# Reading an antibody interface on an ArsR family regulator

One glutamate stands out on this target, a DNA-binding ArsR family transcriptional regulator from the Terrabacteria group. It sits on a helix, where the starting antibody Fv meets it with a salt bridge, side-chain packing and a backbone hydrogen bond. Nothing here is measured: every structure and every outcome is a computed prediction.

Target sequence: MHASTHPPAWSEDVVTLAVEVLRVLADPTRLQLAGLLLDEERSVSELAAALGKPTPAVSQHLAKMRMARLVITRKQGTSVLYRVENDHVRQLVTDAIGHVEHLLDDVPAHHRVAGES

Starting design: VH: DVQLQESGPSLVKPSQTLSLTCSVTGDVNIFIAWSWIRKFPGNRLEYMGYVNGEGDTSYNPSLKSRISITRDTSKNQYYLDLNSVTTEDTATYYCANSVGSYWGQGTLVTVSA VL: DIVLTQSPATLSVTPGNSVSLSCRASQSVNDSLHWYQQKSHESPRLLIKYADTRLSGIPSRFRGRGRGTRFRLSINSVETEDFGMYFCQQSDEMPWTFGGGTKLEIK

Computed backbone of the complex, before any changes:
Amino acid sequence: MHASTHPPAWSEDVVTLAVEVLRVLADPTRLQLAGLLLDEERSVSELAAALGKPTPAVSQHLAKMRMARLVITRKQGTSVLYRVENDHVRQLVTDAIGHVEHLLDDVPAHHRVAGES
Amino acid sequence: DVQLQESGPSLVKPSQTLSLTCSVTGDVNIFIAWSWIRKFPGNRLEYMGYVNGEGDTSYNPSLKSRISITRDTSKNQYYLDLNSVTTEDTATYYCANSVGSYWGQGTLVTVSA
Amino acid sequence: DIVLTQSPATLSVTPGNSVSLSCRASQSVNDSLHWYQQKSHESPRLLIKYADTRLSGIPSRFRGRGRGTRFRLSINSVETEDFGMYFCQQSDEMPWTFGGGTKLEIK
């Protein structure tokens, strides 16, 4: 039995959901939000301040990410703290950025897009 | 680690433009916003404004059309231009990330004839 | 602009004693109030973000509390390294503003 030599037999539901996750992450702001949430829970206010963007705009991005189950929330008093949903999301974001950083190491330093989220 | 260092002239004449550079080294996230803050004689701090990773700015209204904050991501540098300075612009100028967890050492700029 | 009023302007304390510094906002800033320390010839150092969250490396003797318009920074058992200026700063509404500061000095 050589299943590893065949295309994966994913259900249509899995493929559809996976595409939606990738579609939501295909936005510079949402990718940066995910990066800022890798190491610490943060509020909308802190995320907006860190990115220098209006709070309502960041809240709308976070809502899309939450609906796609990329982030979850926890109430702490009157504050709502965001974090990445799980280690799979953390690894997805980390690998996407890490791959691009490897590609950019072959480019002169003055043209590089350097980043740590 | 991230390190910030301000550079530029220490003396500027009234009516001229004050121009400062913030050089950022270390593991830098180019998408976070970077700020300029100044401290007047007498220990009063004033938030001047920021530039975000897309080049958008937000300025203190008290500085209105006199201030410009820009960035060059290829050099990891952030710039402050303050036009038409007066002696009241004499201060120590700092760059920082917008959440305030990293600060430069500060540079004293004196505005004097 | 949101005005932050810090009191007292100067606080003299013997090392080992505890102090509490006050910051009052002219309108609610929710929890978007931060505390900085600045020693002579140094840059400001963020101690507490969002009213009560200490940054990494900040000693546990520093504690913040408050919400809305009234905020306090407590320092239990003040050490000689704690003397200097303390500023509150709000990030709820642009322009972000600083308080006038409290000078903590040795008695």
């Amino acid at each position: 039995m050589h299943a590893s030599t065949h295309p994966p037999a994913w259900s249509e539901d899995v493929v559809t959901l996976a595409v939606e996750v990738l579609r939501v992450l295909a936005d510079p702001t949402r990718l940066q939000l995910a990066g800022l949430l890798l190491d610490e829970e943060r509020s909308v206010s802190e995320l907006a301040a860190a990115l220098g963007k209006p709070t309502p705009a960041v809240s709308q991005h976070l809502a899309k990410m939450r609906m796609a189950r990329l982030v979850i929330t926890r109430k702490q008093g009157t504050s709502v703290l965001y974090r990445v949903e799980n280690d799979h999301v953390r690894q997805l974001v980390t690998d996407a950025i890490g791959h691009v950083e490897h590609l950019l190491d072959d480019v002169p330093a003055h043209h590089r897009v350097a980043g740590e989220s | 680690d991230v390190q910030l260092q301000e550079s530029g002239p220490s003396l500027v004449k009234p009516s001229q433009t004050l121009s400062l550079t913030c050089s950022v080294t270390g593991d830098v996230n180019i998408f976070i916003a970077w700020s300029w803050i100044r401290k007047f004689p007498g220990n009063r701090l004033e938030y001047m404004g920021y530039v975000n990773g897309e080049g958008d700015t937000s300025y203190n209204p008290s500085l209105k059309s006199r201030i410009s904050i820009t960035r060059d991501t290829s050099k990891n540098q952030y710039y402050l231009d303050l036009n038409s300075v007066t002696t009241e612009d004499t201060a120590t100028y700092y760059c920082a990330n917008s959440v305030g967890s990293y600060w430069g050492q500060g540079t004293l700029v004196t505005v004097s004839a | 602009d949101i005005v932050l009023t810090q009191s007292p302007a100067t606080l003299s304390v013997t090392p080992g004693n505890s102090v509490s510094l006050s910051c009052r906002a002219s309108q609610s800033v929710n929890d978007s109030l931060h505390w900085y320390q600045q020693k002579s010839h140094e840059s400001p150092r963020l101690l507490i973000k969002y009213a009560d969250t200490r940054l990494s490396g900040i000693p546990s003797r520093f504690r913040g509390r408050g919400r809305g318009t009234r905020f306090r920074l407590s320092i239990n058992s003040v050490e000689t390294e704690d003397f200097g200026m303390y500023f509150c700063q709000q990030s709820d509404e642009m322009p972000w503003t600083f308080g006038g500061g409290t000078k903590l000095e040795i008695k």

Numbering runs sequentially along each chain, and binder residues are marked heavy or light. That glutamate is target Glu46, held by light Lys49 and light Tyr50. The heavy chain covers target Gln32 and the stretch from Ala49 to Lys53. Each mutant is built on, and compared with, the best design so far: the incumbent.

## The heavy CDR2 loop and the acidic patch

Q: Is heavy G53L + heavy S101D + light N30G likely to harm binding?

A: Yes, it is predicted to be very harmful. None of the original residues, in heavy CDR2, heavy CDR3 and light CDR1, holds a steady target contact. The mutant has no reliable bound structure, so contacts cannot explain the loss.

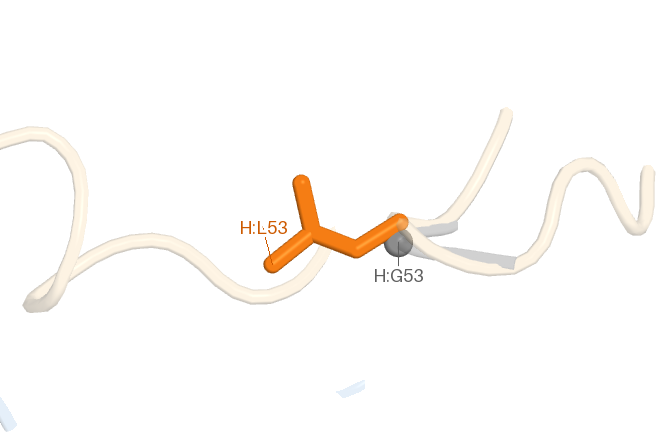
Heavy G53L on the incumbent's pose, with the old side chain gray and the new one orange; target residues, blue in close-ups, are too distant to appear. Each close-up shows one of several predicted models, with close polar atoms joined by dashes; a bond that most other predictions lack is treated as absent in the text.

Q: Is heavy N29T + light K49D + light Y50W likely to strengthen binding?

A: No, it is expected to weaken it greatly. Light Lys49, a framework residue, forms salt bridges with target Glu40 and Glu46, while light Tyr50 rests against target Ser45 and Glu46. An aspartate could repel those glutamates, but with three substitutions and no trustworthy pose, that remains an inference.

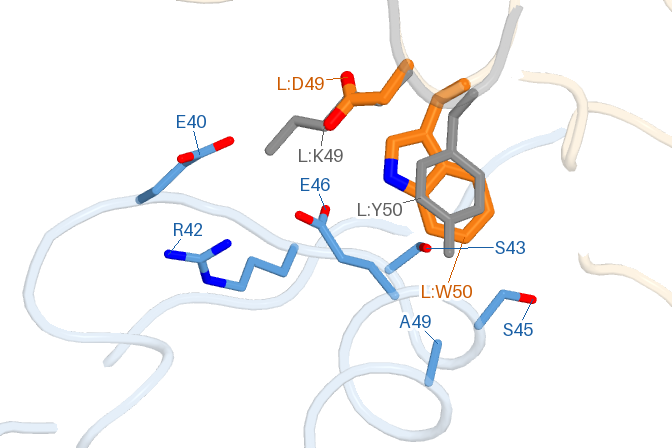
Light K49D + light Y50W on the incumbent's pose, beside target Glu40, Arg42, Ser45 and Glu46.

Q: Is this binder improved by heavy G53L + light N30G?

A: It appears not; predicted binding worsens. The antibody adopts a different pose, with heavy Leu53 against target Arg69, while light position 30 stays out of contact. The loss is smaller than in the first mutant, suggesting that heavy S101D adds a cost in that combination.

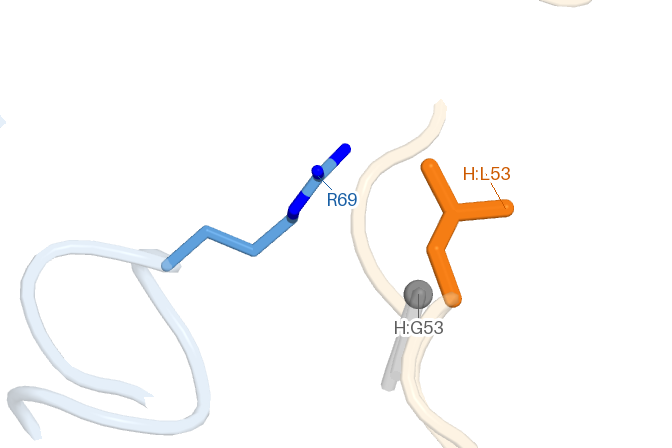
Heavy G53L near target Arg69, with the incumbent overlaid on the mutant's pose.

## The CDR1 loops and their neighbours along the helices

Q: How does heavy I32F + heavy S98G fare against the incumbent?

A: It fares far worse in the prediction. Heavy Ile32 only brushes target Leu36 and Ala50, and heavy Ser98 grazes target Ala49. No dependable pose emerges afterwards. The ring may crowd the helices, or glycine may loosen heavy CDR3.

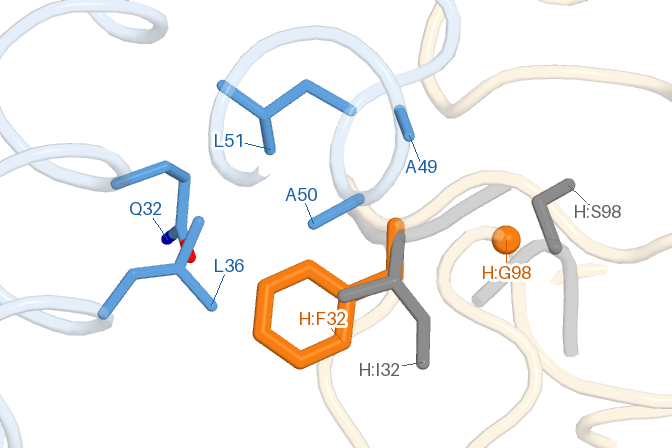
Heavy I32F + heavy S98G near target Leu36, Ala49 and Ala50.

Q: What is the verdict on heavy N29Y + heavy I32L + light Y50K: help, hindrance or neither?

A: A large predicted hindrance. Lysine removes the ring lying against target Ser45 and Glu46, while both heavy substitutions reshape CDR1 side chains. The complex cannot be placed with confidence, leaving the cause unresolved.

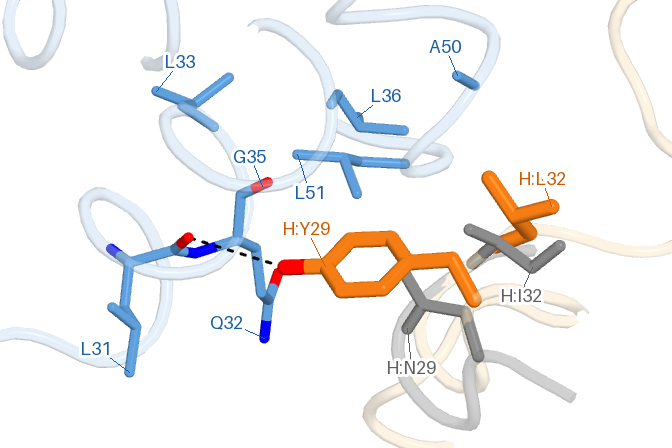
Heavy N29Y + heavy I32L near target Gln32, Gly35, Leu36 and Ala50.

Q: Is heavy N29D + light D31E + light Y50F likely to harm binding?

A: Yes, the predicted harm is severe, and no convincing pose remains. Glutamate lengthens light Asp31, which hydrogen-bonds to target Ser79. Phenylalanine lacks the hydroxyl of light Tyr50, the likely partner of the target Glu46 backbone. Disturbing either bond could contribute.

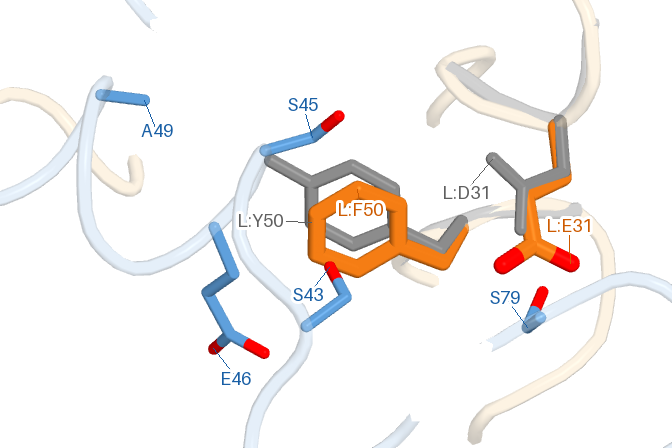
Light D31E + light Y50F on the incumbent's pose, near target Ser45, Glu46 and Ser79.

Q: Is heavy N29T + heavy I30L + light S32I likely to strengthen binding?

A: No, it is predicted to weaken it. Neither heavy position has a steady partner before or after, and light position 32 skims target Ser45 either way. The contacts do not explain this result.

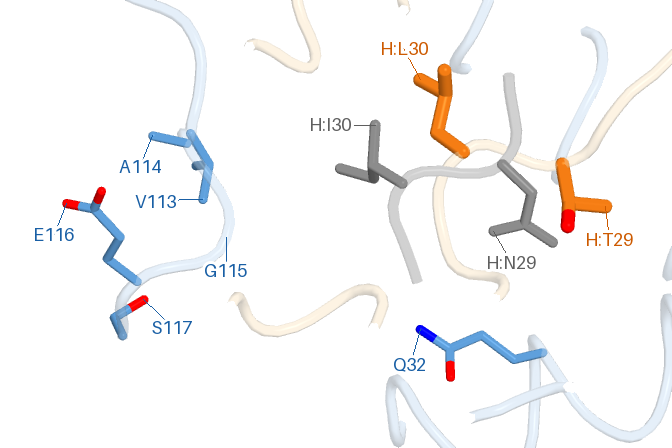
Heavy N29T + heavy I30L with target Gln32 and the tail from Val113 to Ser117.

Q: Is this binder improved by heavy N29Y + heavy F31V + light Y50R?

A: It appears not; modelled binding worsens. In a shifted pose, heavy Tyr29 reaches target Glu101, heavy Ile32 settles against target Leu36 and Leu51, and light Arg50 forms a salt bridge with target Glu46. However, heavy position 31 loses target Gln32, and the packing and backbone bond of light Tyr50 disappear. The new contacts seem a poor trade for those two rings.

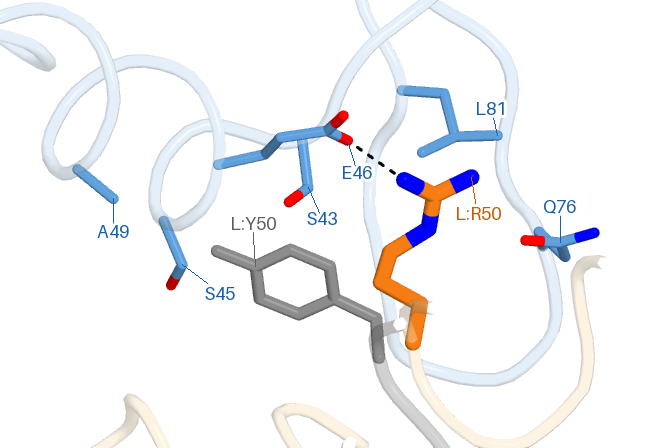
Light Y50R near target Ser43, Ser45, Glu46 and Ala49.

Q: How does heavy S98K + light S32I fare against the incumbent?

A: It is predicted to fare far worse. The heavy and light serines just touch target Ala49 and Ser45, respectively, and the mutant finds no reliable pose. Light S32I also appears in a milder loss, which casts some suspicion on fitting a long, charged lysine against the helix.

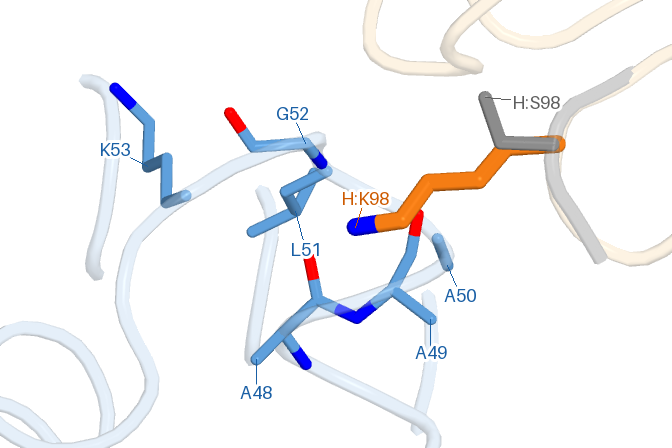
Heavy S98K on the incumbent's pose, beside target Ala48 through Lys53.

## Around target Gln32 and Leu36

Q: Is heavy W34R + heavy G53L a help, a hindrance or neither?

A: A large predicted help, and this mutant becomes the incumbent. Heavy Leu53 packs against target Gln32, where glycine offered no steady contact. The pose shifts: heavy Phe31 gains target Gly35 and Leu36, and heavy Ile32 presses on target Ala50, although heavy Asn52 stops packing against target Gly52.

Broader nonpolar packing plausibly explains the gain. Heavy position 34 has no steady target contact before or after, so any effect is presumably indirect, perhaps through loop shape. Leucine cannot take sole credit, since heavy G53L also appears in two losing mutants.

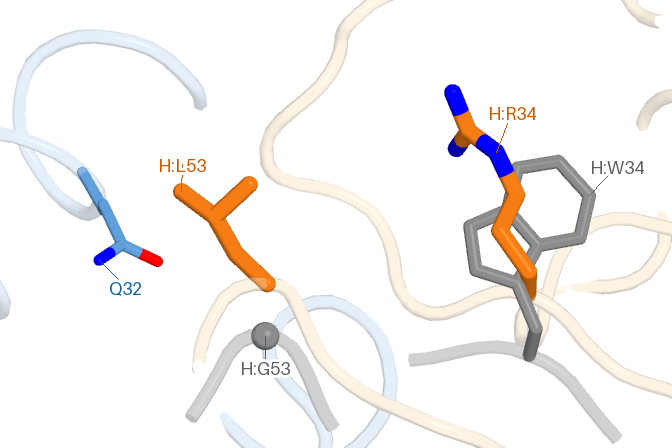
Heavy W34R + heavy G53L with target Gln32.

Q: Is heavy F31H + heavy Y50N + heavy S98M likely to harm binding?

A: Yes, the computed loss is large. Heavy His31 keeps target Gln32 but loses Gly35 and Leu36, and heavy Asn50 only grazes target Gly52, which the tyrosine packed against. Methionine gives up the hydrogen bonds that heavy Ser98 now makes to the backbone of target Ala49 and Ala50. The pose shifts and both chains shed further packing, so no single culprit emerges.

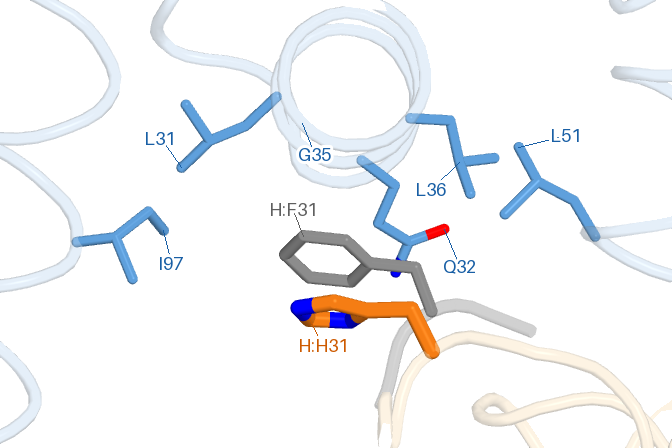
Heavy F31H near target Gln32, Gly35 and Leu36.

Q: Is heavy R34W + heavy L53Y likely to strengthen binding?

A: No, weaker binding is predicted. Heavy Tyr53 scarcely reaches target Gln32. The added packing of heavy Phe31 and Ile32 vanishes, and heavy Asn52 again rests on target Gly52. This return toward the starting contacts suggests that heavy Arg34, heavy Leu53 or both sustain the newer arrangement.

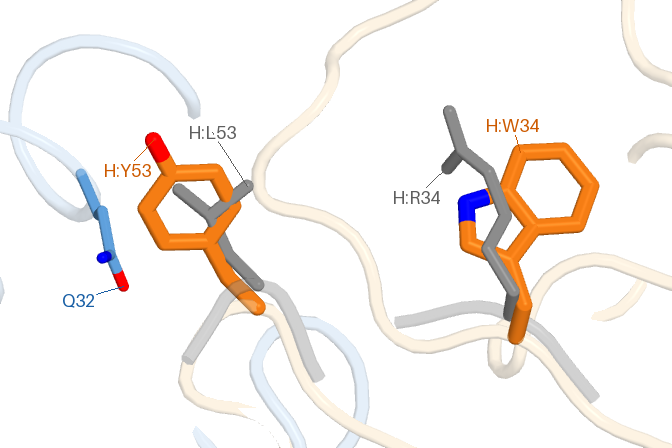
Heavy R34W + heavy L53Y with target Gln32.

Q: Is this binder improved by heavy I32T + light S32A + light Y50V?

A: It appears not; computed binding worsens. Heavy Thr32 keeps target Ala50 but loses Leu36, and light Val50 preserves neither the tyrosine's close packing nor its backbone bond. Light position 32 still skims target Ser45. Light Asp31 gains a hydrogen bond to that serine, apparently too little to offset the smaller side chains.

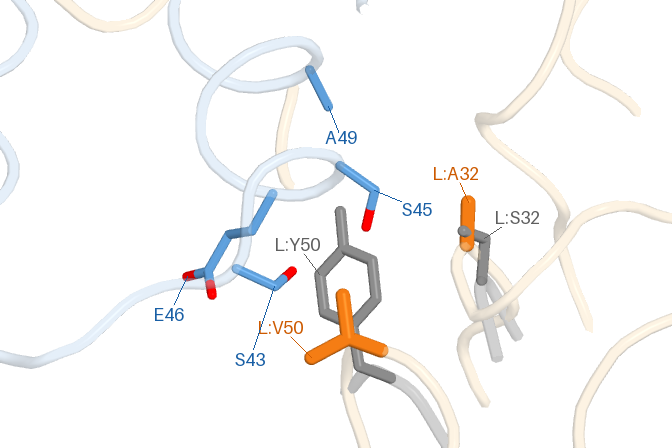
Light S32A + light Y50V near target Ser43, Ser45 and Glu46.

Q: How does heavy F31W + heavy S98R + heavy V99Y fare against the incumbent?

A: Far worse, by prediction. All three substitutions enlarge residues already in contact, including heavy Val99, which sits against target Ala49 and Ala50. Crowding is a reasonable guess, though there is no credible pose to check it against.

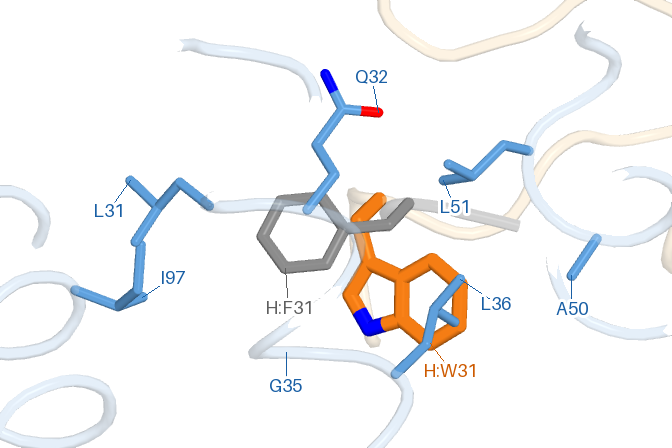
Heavy F31W on the incumbent's pose, near target Gln32, Gly35 and Leu36.

## The outer loop positions and the backbone contacts

Q: What is the verdict on heavy D56N + heavy S101D + light E93K: help, hindrance or neither?

A: A predicted help, and all three substitutions pass into the incumbent. These positions, in heavy CDR2 and both CDR3 loops, have no steady target contact before or after, so contacts offer no explanation. The more positive net charge might suit the target's acidic patch. Heavy S101D, unhelpful earlier, is at least tolerated in this company.

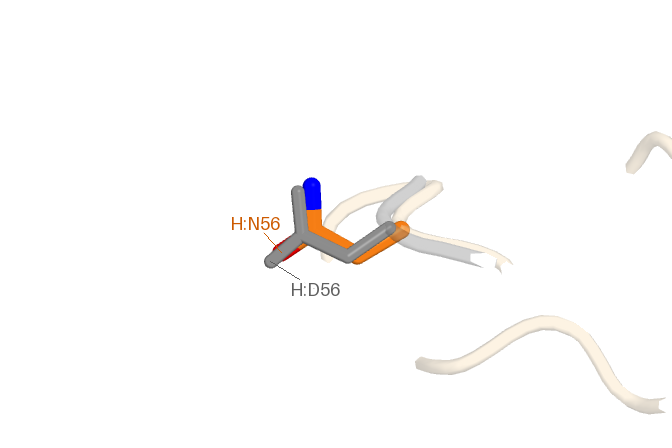
Heavy D56N, with no target residue near enough to draw.

Q: Is heavy A33L + heavy E54Q likely to harm binding?

A: Yes, it is expected to be very harmful, and the pose becomes uncertain. Heavy Ala33 bonds backbone to backbone with target Ala50, a close approach that leucine may obstruct. Heavy Glu54 hydrogen-bonds to target Gln32 and pairs with target Lys53, a salt bridge that neutral glutamine cannot form.

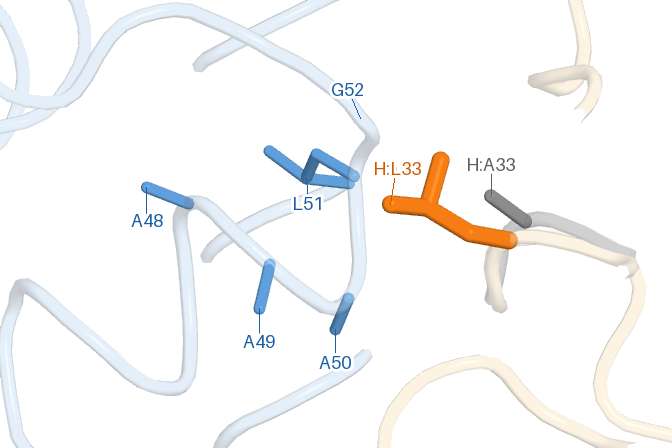
Heavy A33L on the incumbent's pose, beside target Ala48 through Gly52.

Q: Is heavy N52V + light Y50V likely to strengthen binding?

A: No, predicted binding weakens sharply. Valine's side chain cannot replace the hydrogen bonds from heavy Asn52 to the backbone of target Leu51 and Gly52. In the shifted pose, heavy Val52 meets target Thr55, and light position 50 leaves target Glu46 for Lys64. Heavy Leu53 and Glu54 lose target Gln32, and heavy Val99 loses target Ala49, suggesting that one or both replaced residues help align the antibody.

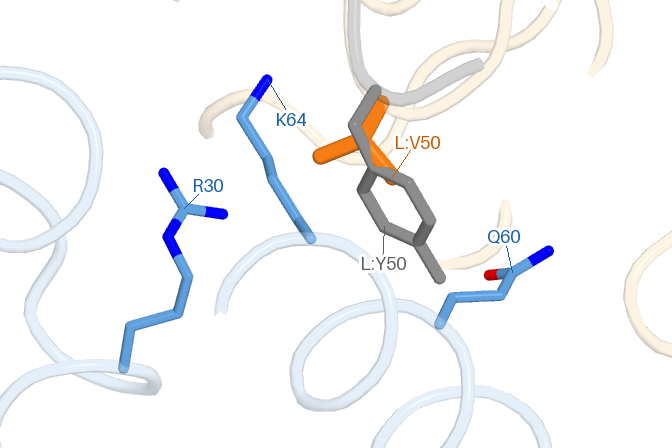
Light Y50V near target Arg30, Gln60 and Lys64, with the incumbent overlaid on the mutant's pose.

Q: Is this binder improved by heavy N29D + heavy S58G + light S91D?

A: It appears not; modelled binding worsens greatly, with no dependable pose. Heavy Asn29 brushes target Gly35 and Leu36, and neither serine has a steady partner. New negative charges near nonpolar surface may be costly, but these sparse contacts settle little.

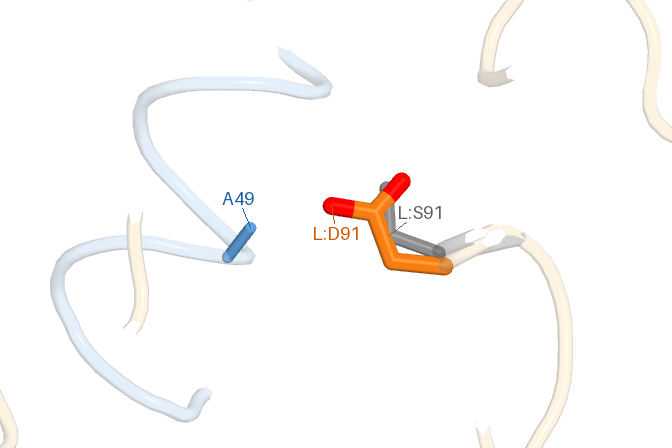
Light S91D on the incumbent's pose, near target Ala49.

## The whole interface

The best design carries heavy W34R + heavy G53L + heavy D56N + heavy S101D + light E93K. It is predicted to bind far better than the start, with a confidently modelled interface.

Final design: VH: DVQLQESGPSLVKPSQTLSLTCSVTGDVNIFIARSWIRKFPGNRLEYMGYVNLEGNTSYNPSLKSRISITRDTSKNQYYLDLNSVTTEDTATYYCANSVGDYWGQGTLVTVSA VL: DIVLTQSPATLSVTPGNSVSLSCRASQSVNDSLHWYQQKSHESPRLLIKYADTRLSGIPSRFRGRGRGTRFRLSINSVETEDFGMYFCQQSDKMPWTFGGGTKLEIK

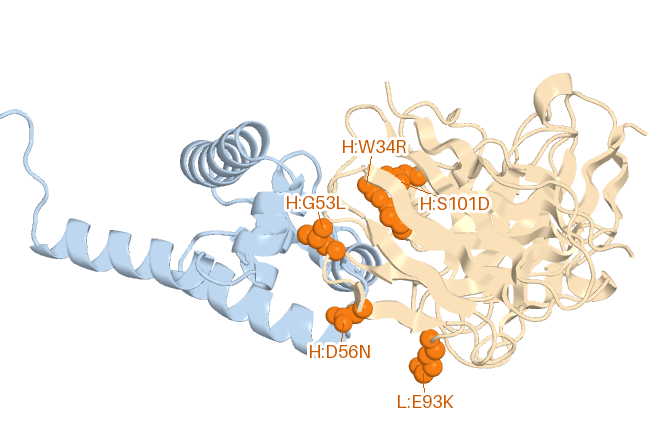
The final complex, with the target pale blue, the binder pale orange and side chains that differ from the start as orange spheres.

The predictions favor closely fitted packing along the target's helices: aromatic heavy Phe31 against target Gln32, Gly35 and Leu36, aliphatic heavy Ile32 and Val99 around target Ala50, and light Trp96 on target Ala49. Heavy Leu53 on target Gln32 is favored together with heavy Arg34.

Along the backbone from target Ala49 to Gly52, they favor small or polar partners: heavy Ala33, Ser98 and Asn52, with the ring of heavy Tyr50 alongside. Complementary charges flank this region, heavy Glu54 facing target Lys53 and light Lys49 facing target Glu40 and Glu46. Light Asp31 and Arg67 add hydrogen bonds to target Ser79 and Thr78, respectively. Light Tyr50 supplies both a ring and a hydrogen bond at target Glu46, and every mutant replacing it fares worse.

Because the substitutions come in groups, these preferences are inferences. With that caution, the predictions argue against adding bulk at heavy positions 33, 98 and 99, removing the paired charges, or trading away heavy Phe31 and light Tyr50.